# Nanobody mutations against the ascorbate-specific PTS system EIIA component

The target is the ascorbate-specific PTS system EIIA component from Bifidobacteriaceae: MSYFQPNGMLYVDQVSDWREAVDLVTRPLLDAGTIERGYVDAIKTSIASPGGTYIDLGGGVALAHARPESGVVSTSLSVLRVGKPFLLADDEAHPINTMFCLAAKDSNAHIDLMQSLALLLTDSGKLAALNASSNVDELAAALA

The starting nanobody, numbered sequentially along its chain: EVQLVESGGGLVQAGGSLRLSCVASGITTPRLSMAWYRQPPGNERDWVATINLVNPYYADSVKGRFTVSRDNAKNTLYLQMNSLEPEDTATYYCWDAALDIWGQGTLVTVSS

In silico complex, binder last:
């Protein structure tokens, strides 16, 4: 995946809740200036809304994203791997151990990033490696 | 160009059943999360059900009555609606999360 920001691959042992996970995964993009604060706020509002847990893609993987007009400056990607799963929207049905943040400037970039993620999630070997990763180096290797 | 086309709506008496279909054409990528929404007359669009790569999920108002499923070989999303109530009257829309596209909708009317 070619859109990862510097320091855009993160590992933590745990988070206090899903809102902290969003804050952590969006931080590298904010620091790089590829998204604005409004984008972070839009992601949180979307997740908290009815049906907003659609970003749980299965396999413990979630996608934090919102509409680009909410604050996407340039196309960018980050990922947070969490050792102890957290509950998306505090919902027991949605345990998550990996959250991607996807900011797509336009429809073509959005489709390209979503296609790459779909291929990753349907590759059982890569998904298993992702789920077994316990530090940034292992996370990076699983996503290579 | 990818298009989503819903079908299967119609008039049904309370307690009845309907099966909605959403056929996607022009799909060139694996599918991720797909969802059904509904818009009651004069109201906002409400979430009904989602299916991701692993599991279905439902709004509380439809749990136990509605079942979402998909047939990836046919690029089709289904909504089986049982024990229908007048409050289920709405235009039902399918939505593809990866593409952020909606179908045109299919009308379901549940009479008492």
């Amino acid at each position: 995946m070619s859109y990862f920001q510097p320091n855009g691959m993160l590992y933590v042992d745990q988070v206090s809740d899903w809102r902290e996970a969003v804050d952590l995964v969006t931080r590298p993009l904010l620091d790089a200036g590829t998204i604005e604060r409004g984008y972070v706020d839009a992601i949180k509002t979307s997740i908290a809304s009815p049906g907003g847990t659609y970003i749980d893609l299965g396999g413990g993987v979630a996608l934090a994203h919102a509409r680009p007009e909410s604050g996407v400056v340039s196309t960018s990607l980050s990922v947070l791997r969490v050792g102890k799963p957290f509950l998306l929207a505090d919902d027991e049905a949605h345990p998550i151990n990996t959250m991607f943040c996807l900011a797509a400037k336009d429809s073509n970039a959005h489709i390209d990033l979503m296609q790459s993620l779909a291929l990753l999630l349907t590759d059982s070997g890569k998904l298993a490696a992702l789920n077994a990763s316990s530090n940034v180096d292992e996370l990076a290797a699983a996503l290579a | 160009e990818v298009q989503l086309v819903e079908s299967g709506g119609g008039l049904v008496q309370a307690g009845g059943s309907l099966r909605l279909s959403c056929v996607a054409s022009g799909i060139t990528t694996p599918r991720l999360s797909m969802a059904w929404y509904r818009q009651p007359p004069g109201n906002e669009r409400d979430w009904v059900a989602t299916i991701n790569l692993v599991n279905p999920y439902y709004a509380d108002s439809v749990k136990g009555r509605f079942t979402v499923s998909r047939d990836n070989a046919k690029n089709t999303l289904y909504l089986q609606m049982n024990s229908l109530e007048p409050e289920d009257t709405a235009t039902y829309y399918c939505w593809d999360a990866a593409l952020d596209i909606w179908g045109q909708g299919t009308l379901v009317t549940v009479s008492s």

All structures and binding effects described here are computed predictions, and none has been measured.

## Step 1: P30V, S33T, A98L

In the binder's CDR1, P30 rests on target A118 and S33 hydrogen-bonds to the backbone of target Y54. In CDR3, A98 touches target M114 and makes a backbone hydrogen bond to target H110. How do valine, threonine and leucine fare here?

They are predicted to be harmful, so the starting design remains the current lead. The old contacts survive, while T33 also leans on target Y54 and L98 reaches target L57. The contacts do not explain the loss.

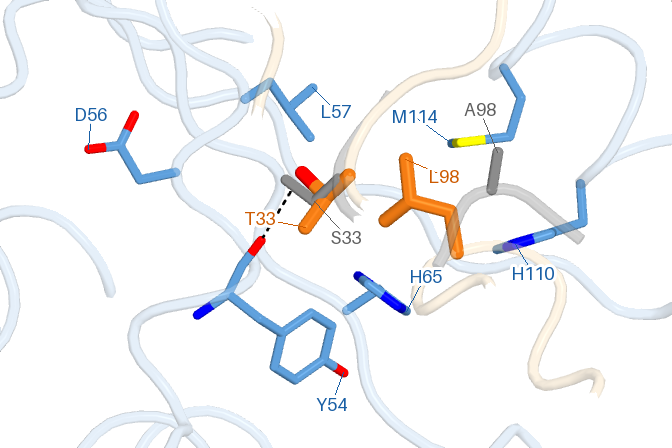
A98L and S33T near target Y54, L57, H110 and M114, with old side chains gray, new ones orange and target residues blue. Each close-up shows one of several predicted models, with close polar atoms joined by dashes; the discussion ignores those that don't recur across predictions.

## Step 2: P30A, L32I

Binder P30 and L32, both in CDR1, meet target A118, and L32 also touches target L57. What follows from alanine and isoleucine?

The pair is predicted to be harmless, with no real gain, and is not kept. A30 only grazes the target, but I32 adds target M114 and binder L99 settles against target I111. These changes may offset each other.

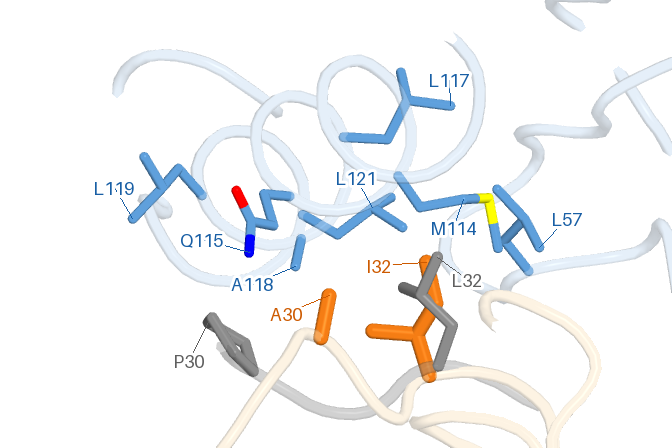
L32I and P30A near target L57, M114, Q115 and A118.

## Step 3: S33R, T50Y, N52H

Binder S33 bonds to the backbone of target Y54. In CDR2, T50 lies against that tyrosine, while N52 bonds to the backbone of target D56 and touches target L57. What happens when all three grow?

The change is predicted to be very harmful and is dropped. No reliable binding arrangement emerges, perhaps because larger side chains crowd an area where the binder approaches the target's backbone.

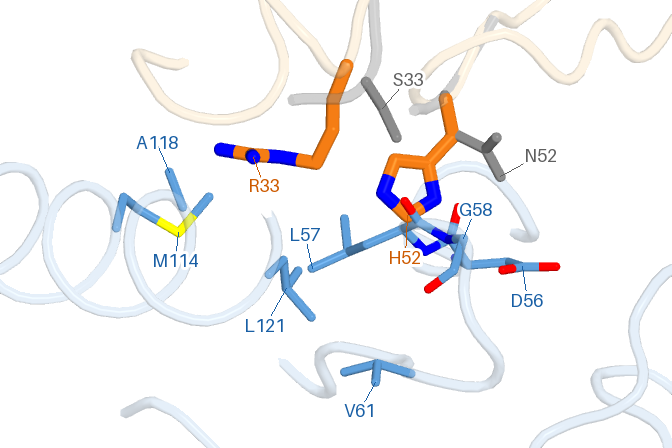
N52H and S33R, laid onto the earlier design's pose, near target D56, L57 and G58.

## Step 4: T29P, T50V, L99P

Binder T29 in CDR1 touches target Q115, T50 meets target Y54, and L99 in CDR3 brushes target I111. What do two prolines and a valine do?

This set is predicted to be harmful and is discarded. V50 still meets target Y54 and binder L53 gains target T122, but neither proline holds a lasting contact. Proline restricts the backbone and may unsettle these loops.

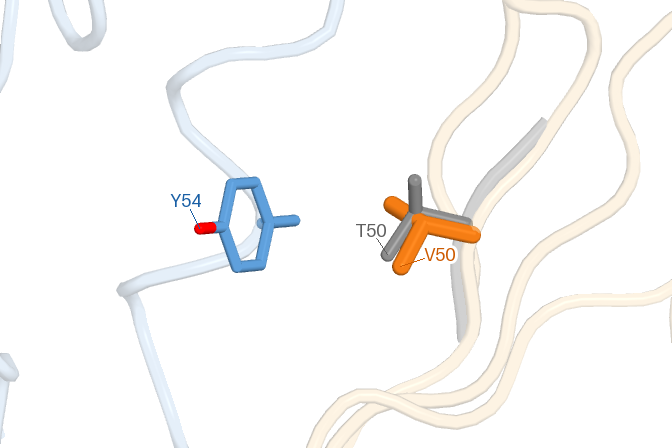
T50V beside target Y54.

## Step 5: S33Y, N52G, Y57F

Binder S33 and N52 bond to the backbone of target Y54 and D56, respectively. Binder Y57 in CDR2 lies against target A93 and H94. How do tyrosine, glycine and phenylalanine compare?

Together they are predicted to be very harmful, and the current lead stands. The binder cannot be placed with confidence. Plausibly, tyrosine is too bulky at 33 or the amide at 52 is missed.

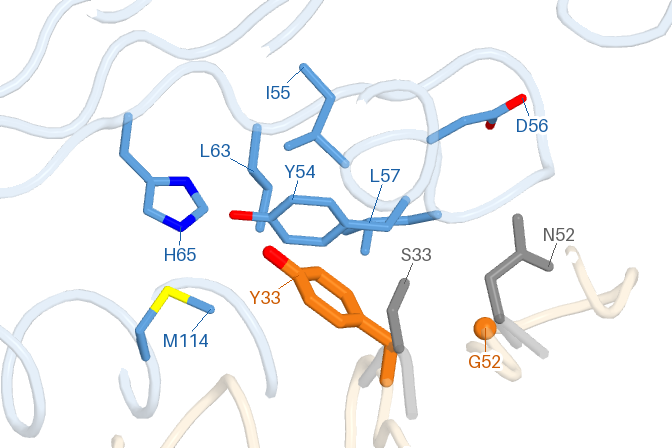
S33Y and N52G near target Y54, D56 and L57.

## Step 6: L53D, Y57Q, L99M

Binder L53 in CDR2 meets target L121, Y57 meets target A93 and H94, and L99 skims target I111. What comes of aspartate, glutamine and methionine?

The trio is predicted to be very harmful, leaving the complex uncertain, and is rejected. A carboxylate is a poor partner for leucine, and glutamine lacks a broad ring, so either could contribute.

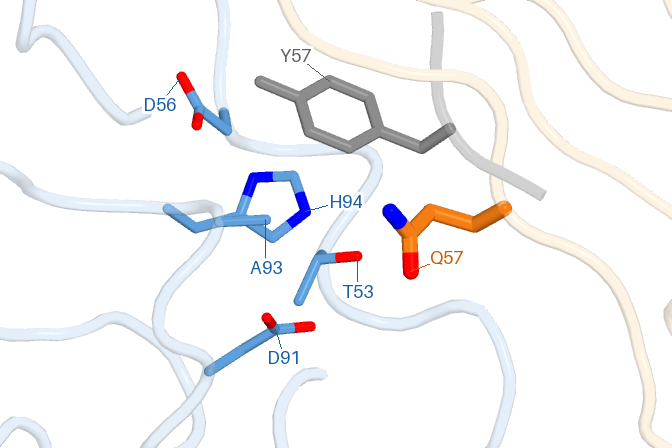
Y57Q near target D56, A93 and H94.

## Step 7: S33K, Y57V

Binder S33 bonds to the backbone of target Y54, and binder Y57 covers target A93 and H94. What is the effect of lysine and valine?

The effect is predicted to be very harmful, so neither is kept. K33 bonds to the backbone of target Y54 and D56, but V57 finds no stable partner and the binder moves. CDR1 gains contacts with the target's helix, while binder W47 loses target P50 and G51, and binder T50 loses target Y54. The new bonding seems to come at the cost of the overall fit.

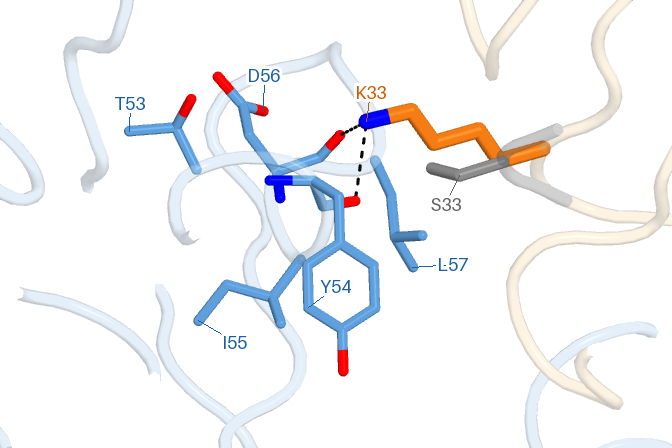
S33K near target Y54, D56 and L57.

## Step 8: T29W, T50M, N52G

Binder T29 touches target Q115, T50 touches target Y54, and N52 bonds to the backbone of target D56. Where do tryptophan, methionine and glycine leave the design?

They are predicted to be very harmful and are set aside. As in step 5, a design with G52 has no dependable placement, which suggests the asparagine matters, although the added bulk could also be responsible.

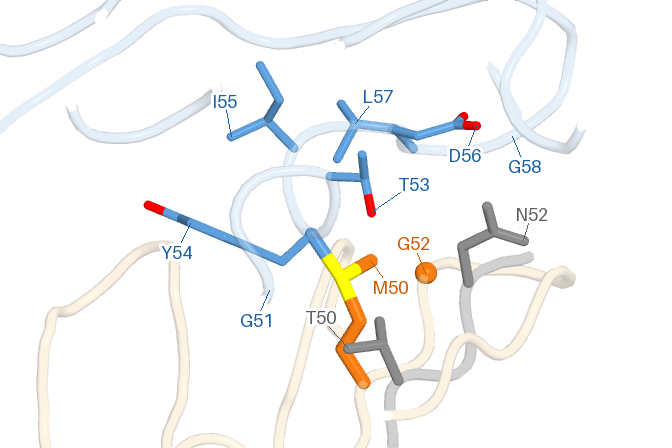
T50M and N52G near target Y54, D56 and L57.

## Step 9: L32F, Y57L, L99Q

Binder L32 sits against target L57 and A118, Y57 against target A93 and H94, and L99 just reaches target I111. How do phenylalanine, leucine and glutamine perform?

This combination is predicted to be very harmful and goes no further. With no trustworthy complex, the cause is unclear, but it is another loss in which binder position 57 gives up its ring.

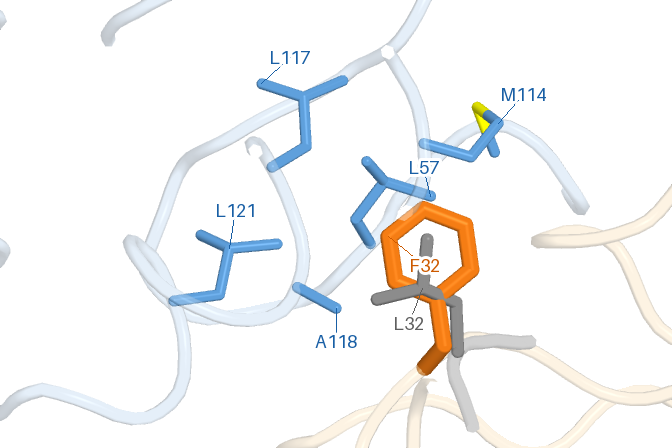
L32F near target L57, M114, A118 and L121.

## Step 10: Y57R, D100E

Binder Y57 contacts target A93 and H94, and D100 in CDR3 forms a salt bridge with target R67. What do arginine and glutamate bring?

The pair is predicted to be very harmful, and the current lead is unchanged. No clear binding mode appears. Glutamate preserves the charge, making the missing ring the likelier cause, though its extra length could disturb the salt bridge.

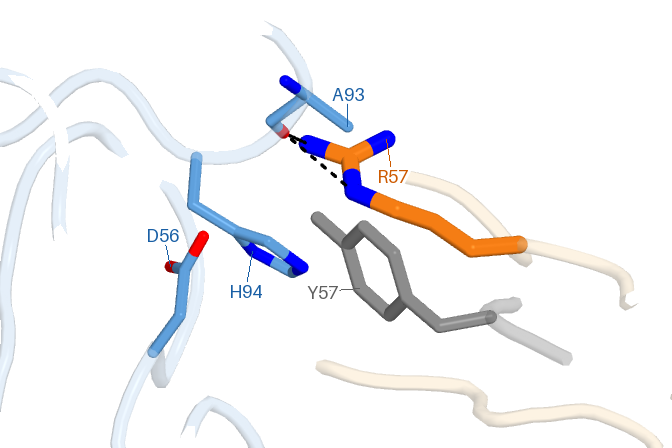
Y57R near target D56, A93 and H94.

## Step 11: P30R, N52E, A97K

Binder P30 meets target A118, N52 bonds to the backbone of target D56, and A97 in CDR3 touches target Y54. What happens with a charge at each position?

The result is predicted to be very harmful, with no credible complex, and is not retained. Glutamate cannot donate a hydrogen bond as asparagine does and may repel target D56. The long basic side chains may also fit poorly.

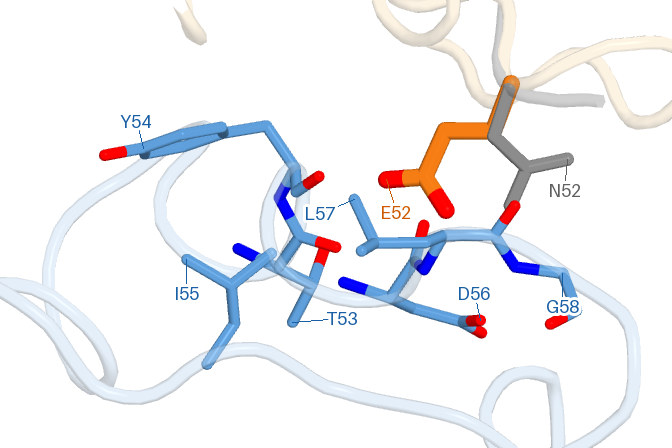
N52E, laid onto the earlier design's pose, near target Y54, D56 and L57.

## Step 12: S33V, A98M

Binder S33 bonds to the backbone of target Y54, while A98 touches target M114 and bonds through its backbone to target H110. How do valine and methionine fare?

They are predicted to be helpful, and this design becomes the current lead. V33 trades the hydrogen bond for nonpolar contact with target Y54. M98 keeps alanine's interactions and adds target Y54 and L57, so its flexible chain may fill this hydrophobic patch well. Elsewhere, binder T29 moves from target Q115 to I111, binder P30 gains target Q115, and binder W47 loses target P50.

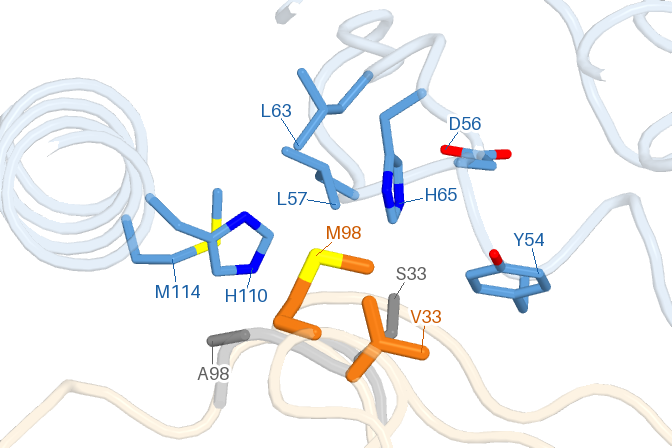
A98M and S33V near target Y54, L57, H110 and M114.

## Step 13: P30E, L32N, L53R

Binder P30 now touches target Q115 and A118, L32 touches target M114 and A118, and L53 meets target L121. What follows from making all three polar?

That is predicted to be harmful, so the current lead stays. R53 lies along target L57, G58 and L121 and bonds to the backbone of L121. However, E30 and N32 disengage, and binder M98 loses target Y54. The largely nonpolar helix face probably suits these CDR1 replacements poorly.

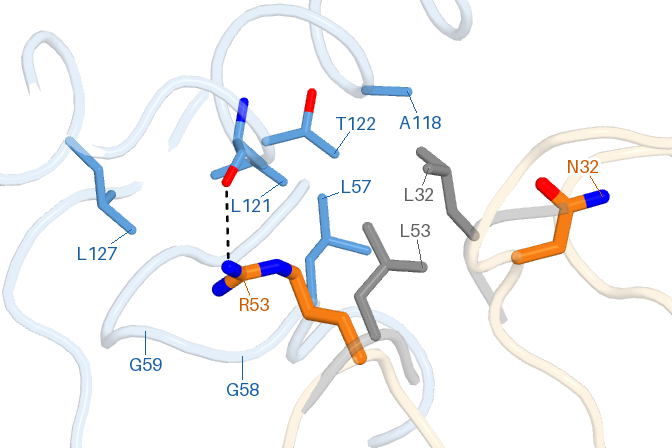
L53R and L32N near target L57, G58, A118 and L121.

## Step 14: V33T, A97G, M98A

Binder V33, A97 and M98 all touch target Y54, and M98 also reaches target L57, H110 and M114. What do threonine, glycine and alanine do?

They are predicted to be very harmful and are dropped. T33 bonds to the backbone of target Y54, but G97 hardly reaches that residue and A98 keeps only target M114. Lost hydrophobic packing likely outweighs the gains, which include a backbone bond between binder L53 and target L57.

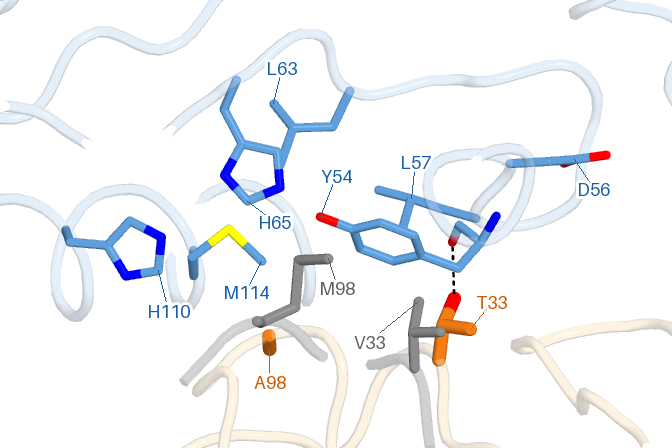
M98A and V33T near target Y54, L57, H110 and M114.

## Step 15: L32W, M98Q

Binder L32 meets target M114 and A118, while M98 spans target Y54, L57 and M114 and bonds to target H110. How do tryptophan and glutamine compare?

This pair is predicted to be very harmful and is discarded. Q98 retains target H110 and M114 but loses Y54 and L57. W32 contacts target L57, L63 and M114, while binder T29 and P30 leave the helix. The large ring may displace CDR1, and a polar amide probably substitutes poorly for methionine.

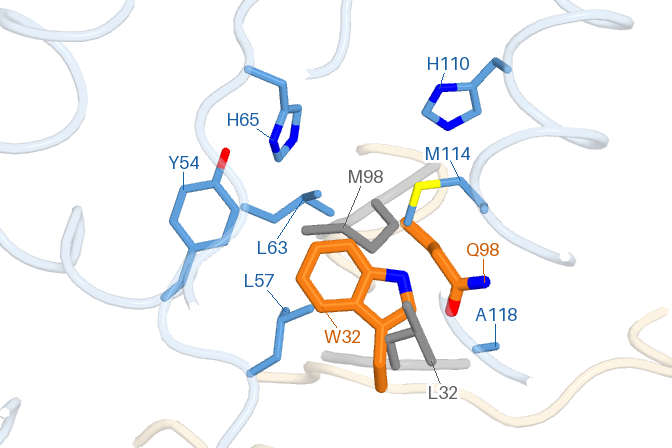
M98Q and L32W near target Y54, L57, L63 and M114.

## Step 16: V33G, N52T, V54P

Binder V33 touches target Y54, N52 bonds to the backbone of target D56, and binder V54 in CDR2 rests on target G58. What comes of glycine, threonine and proline?

The set is predicted to be very harmful and is not kept. The binder's placement is again unresolved. Threonine may be too short to replace the asparagine's bond, though the other mutations could alter the loops too.

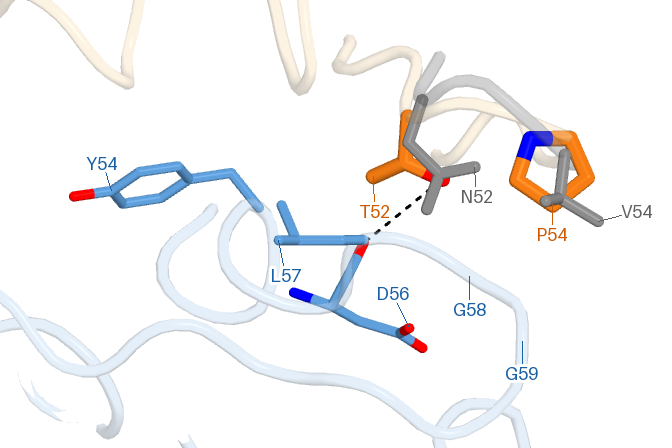
N52T and V54P near target D56, L57 and G58.

## Step 17: P30I, T50I, Y57F

Binder P30 touches target Q115 and A118, T50 touches target Y54, and Y57 meets target A93 and H94. What is the effect of two isoleucines and a phenylalanine?

All three carry forward into the current lead, since the combination is predicted to be helpful. I30 keeps target A118 and makes a backbone hydrogen bond to target Q115, I50 adds target G51, and F57 retains tyrosine's partners. Binder T29 returns to target Q115, W47 regains target P50, and L99 engages target I111. Fuller packing may explain the gain, and the hydroxyl at 57 appears dispensable.

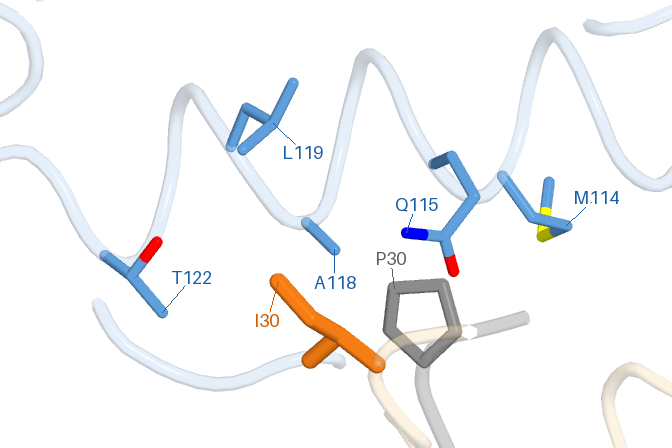
P30I near target M114, Q115 and A118.

## Step 18: V33S, I50T, A97G

Binder V33, I50 and A97 all contact target Y54, and I50 also meets target G51. Where do serine, threonine and glycine leave the design?

They are predicted to be helpful, and the current lead takes all three. S33 touches target Y54 and restores the bond to its backbone, T50 keeps only Y54, and G97 skims target Y54 and H65. Binder I30 loses its hydrogen bond, and L99 loosens from target I111. The serine's bond may help, but the contacts do not fully explain the gain. G97 also appeared in step 14, without M98, so its effect may depend on its neighbors.

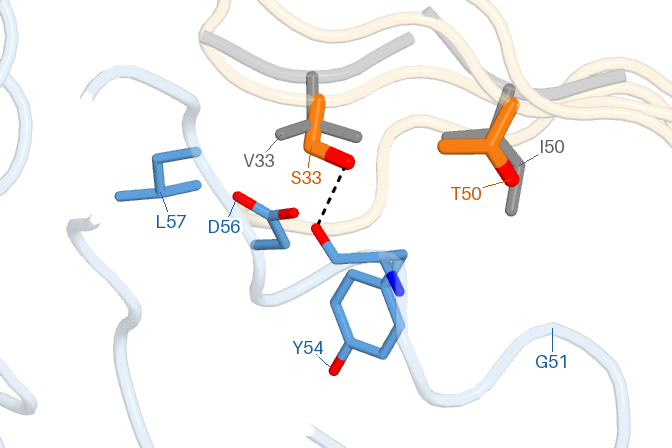
V33S and I50T near target G51, Y54, D56 and L57.

## The final design

The best design overall comes from step 18: EVQLVESGGGLVQAGGSLRLSCVASGITTIRLSMAWYRQPPGNERDWVATINLVNPFYADSVKGRFTVSRDNAKNTLYLQMNSLEPEDTATYYCWDGMLDIWGQGTLVTVSS

It differs from the start by P30I, Y57F, A97G and A98M. It is predicted to bind far better, with a confidently modelled interface.

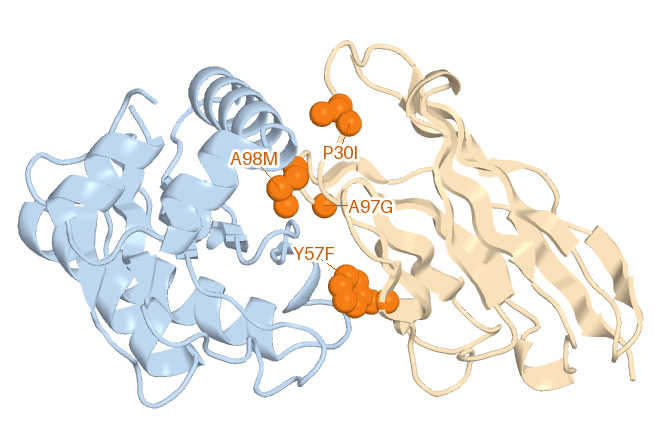
The final complex, with the target pale blue, the binder pale orange and side chains that differ from the start as orange spheres.

## What this target wants from a binder

The predictions favor a binder that surrounds target Y54 and covers the hydrophobic patch at target L57 and M114. Binder S33, T50, W95 and M98 share the tyrosine. Methionine looks best at 98, where it spans the patch and keeps a backbone bond to target H110. Serine or valine fits at 33, and threonine or isoleucine at 50.

Around this core, the predictions favor asparagine at binder 52 for the backbone of target D56, an aromatic ring at 57 for target A93 and H94, and aspartate at 100 for target R67. Medium-sized aliphatic residues at binder 32 and 53 suit target A118 and L121. Binder T29, W47 and V54 complete the rim at target Q115, P50 and G51, and G58, respectively.

They disfavor replacing binder N52, removing the ring at 57, placing long or bulky residues at 33 or 50, and putting large rings or polar groups at 32. Because every step combines mutations, these preferences are inferred from patterns, and no single mutation's effect is isolated.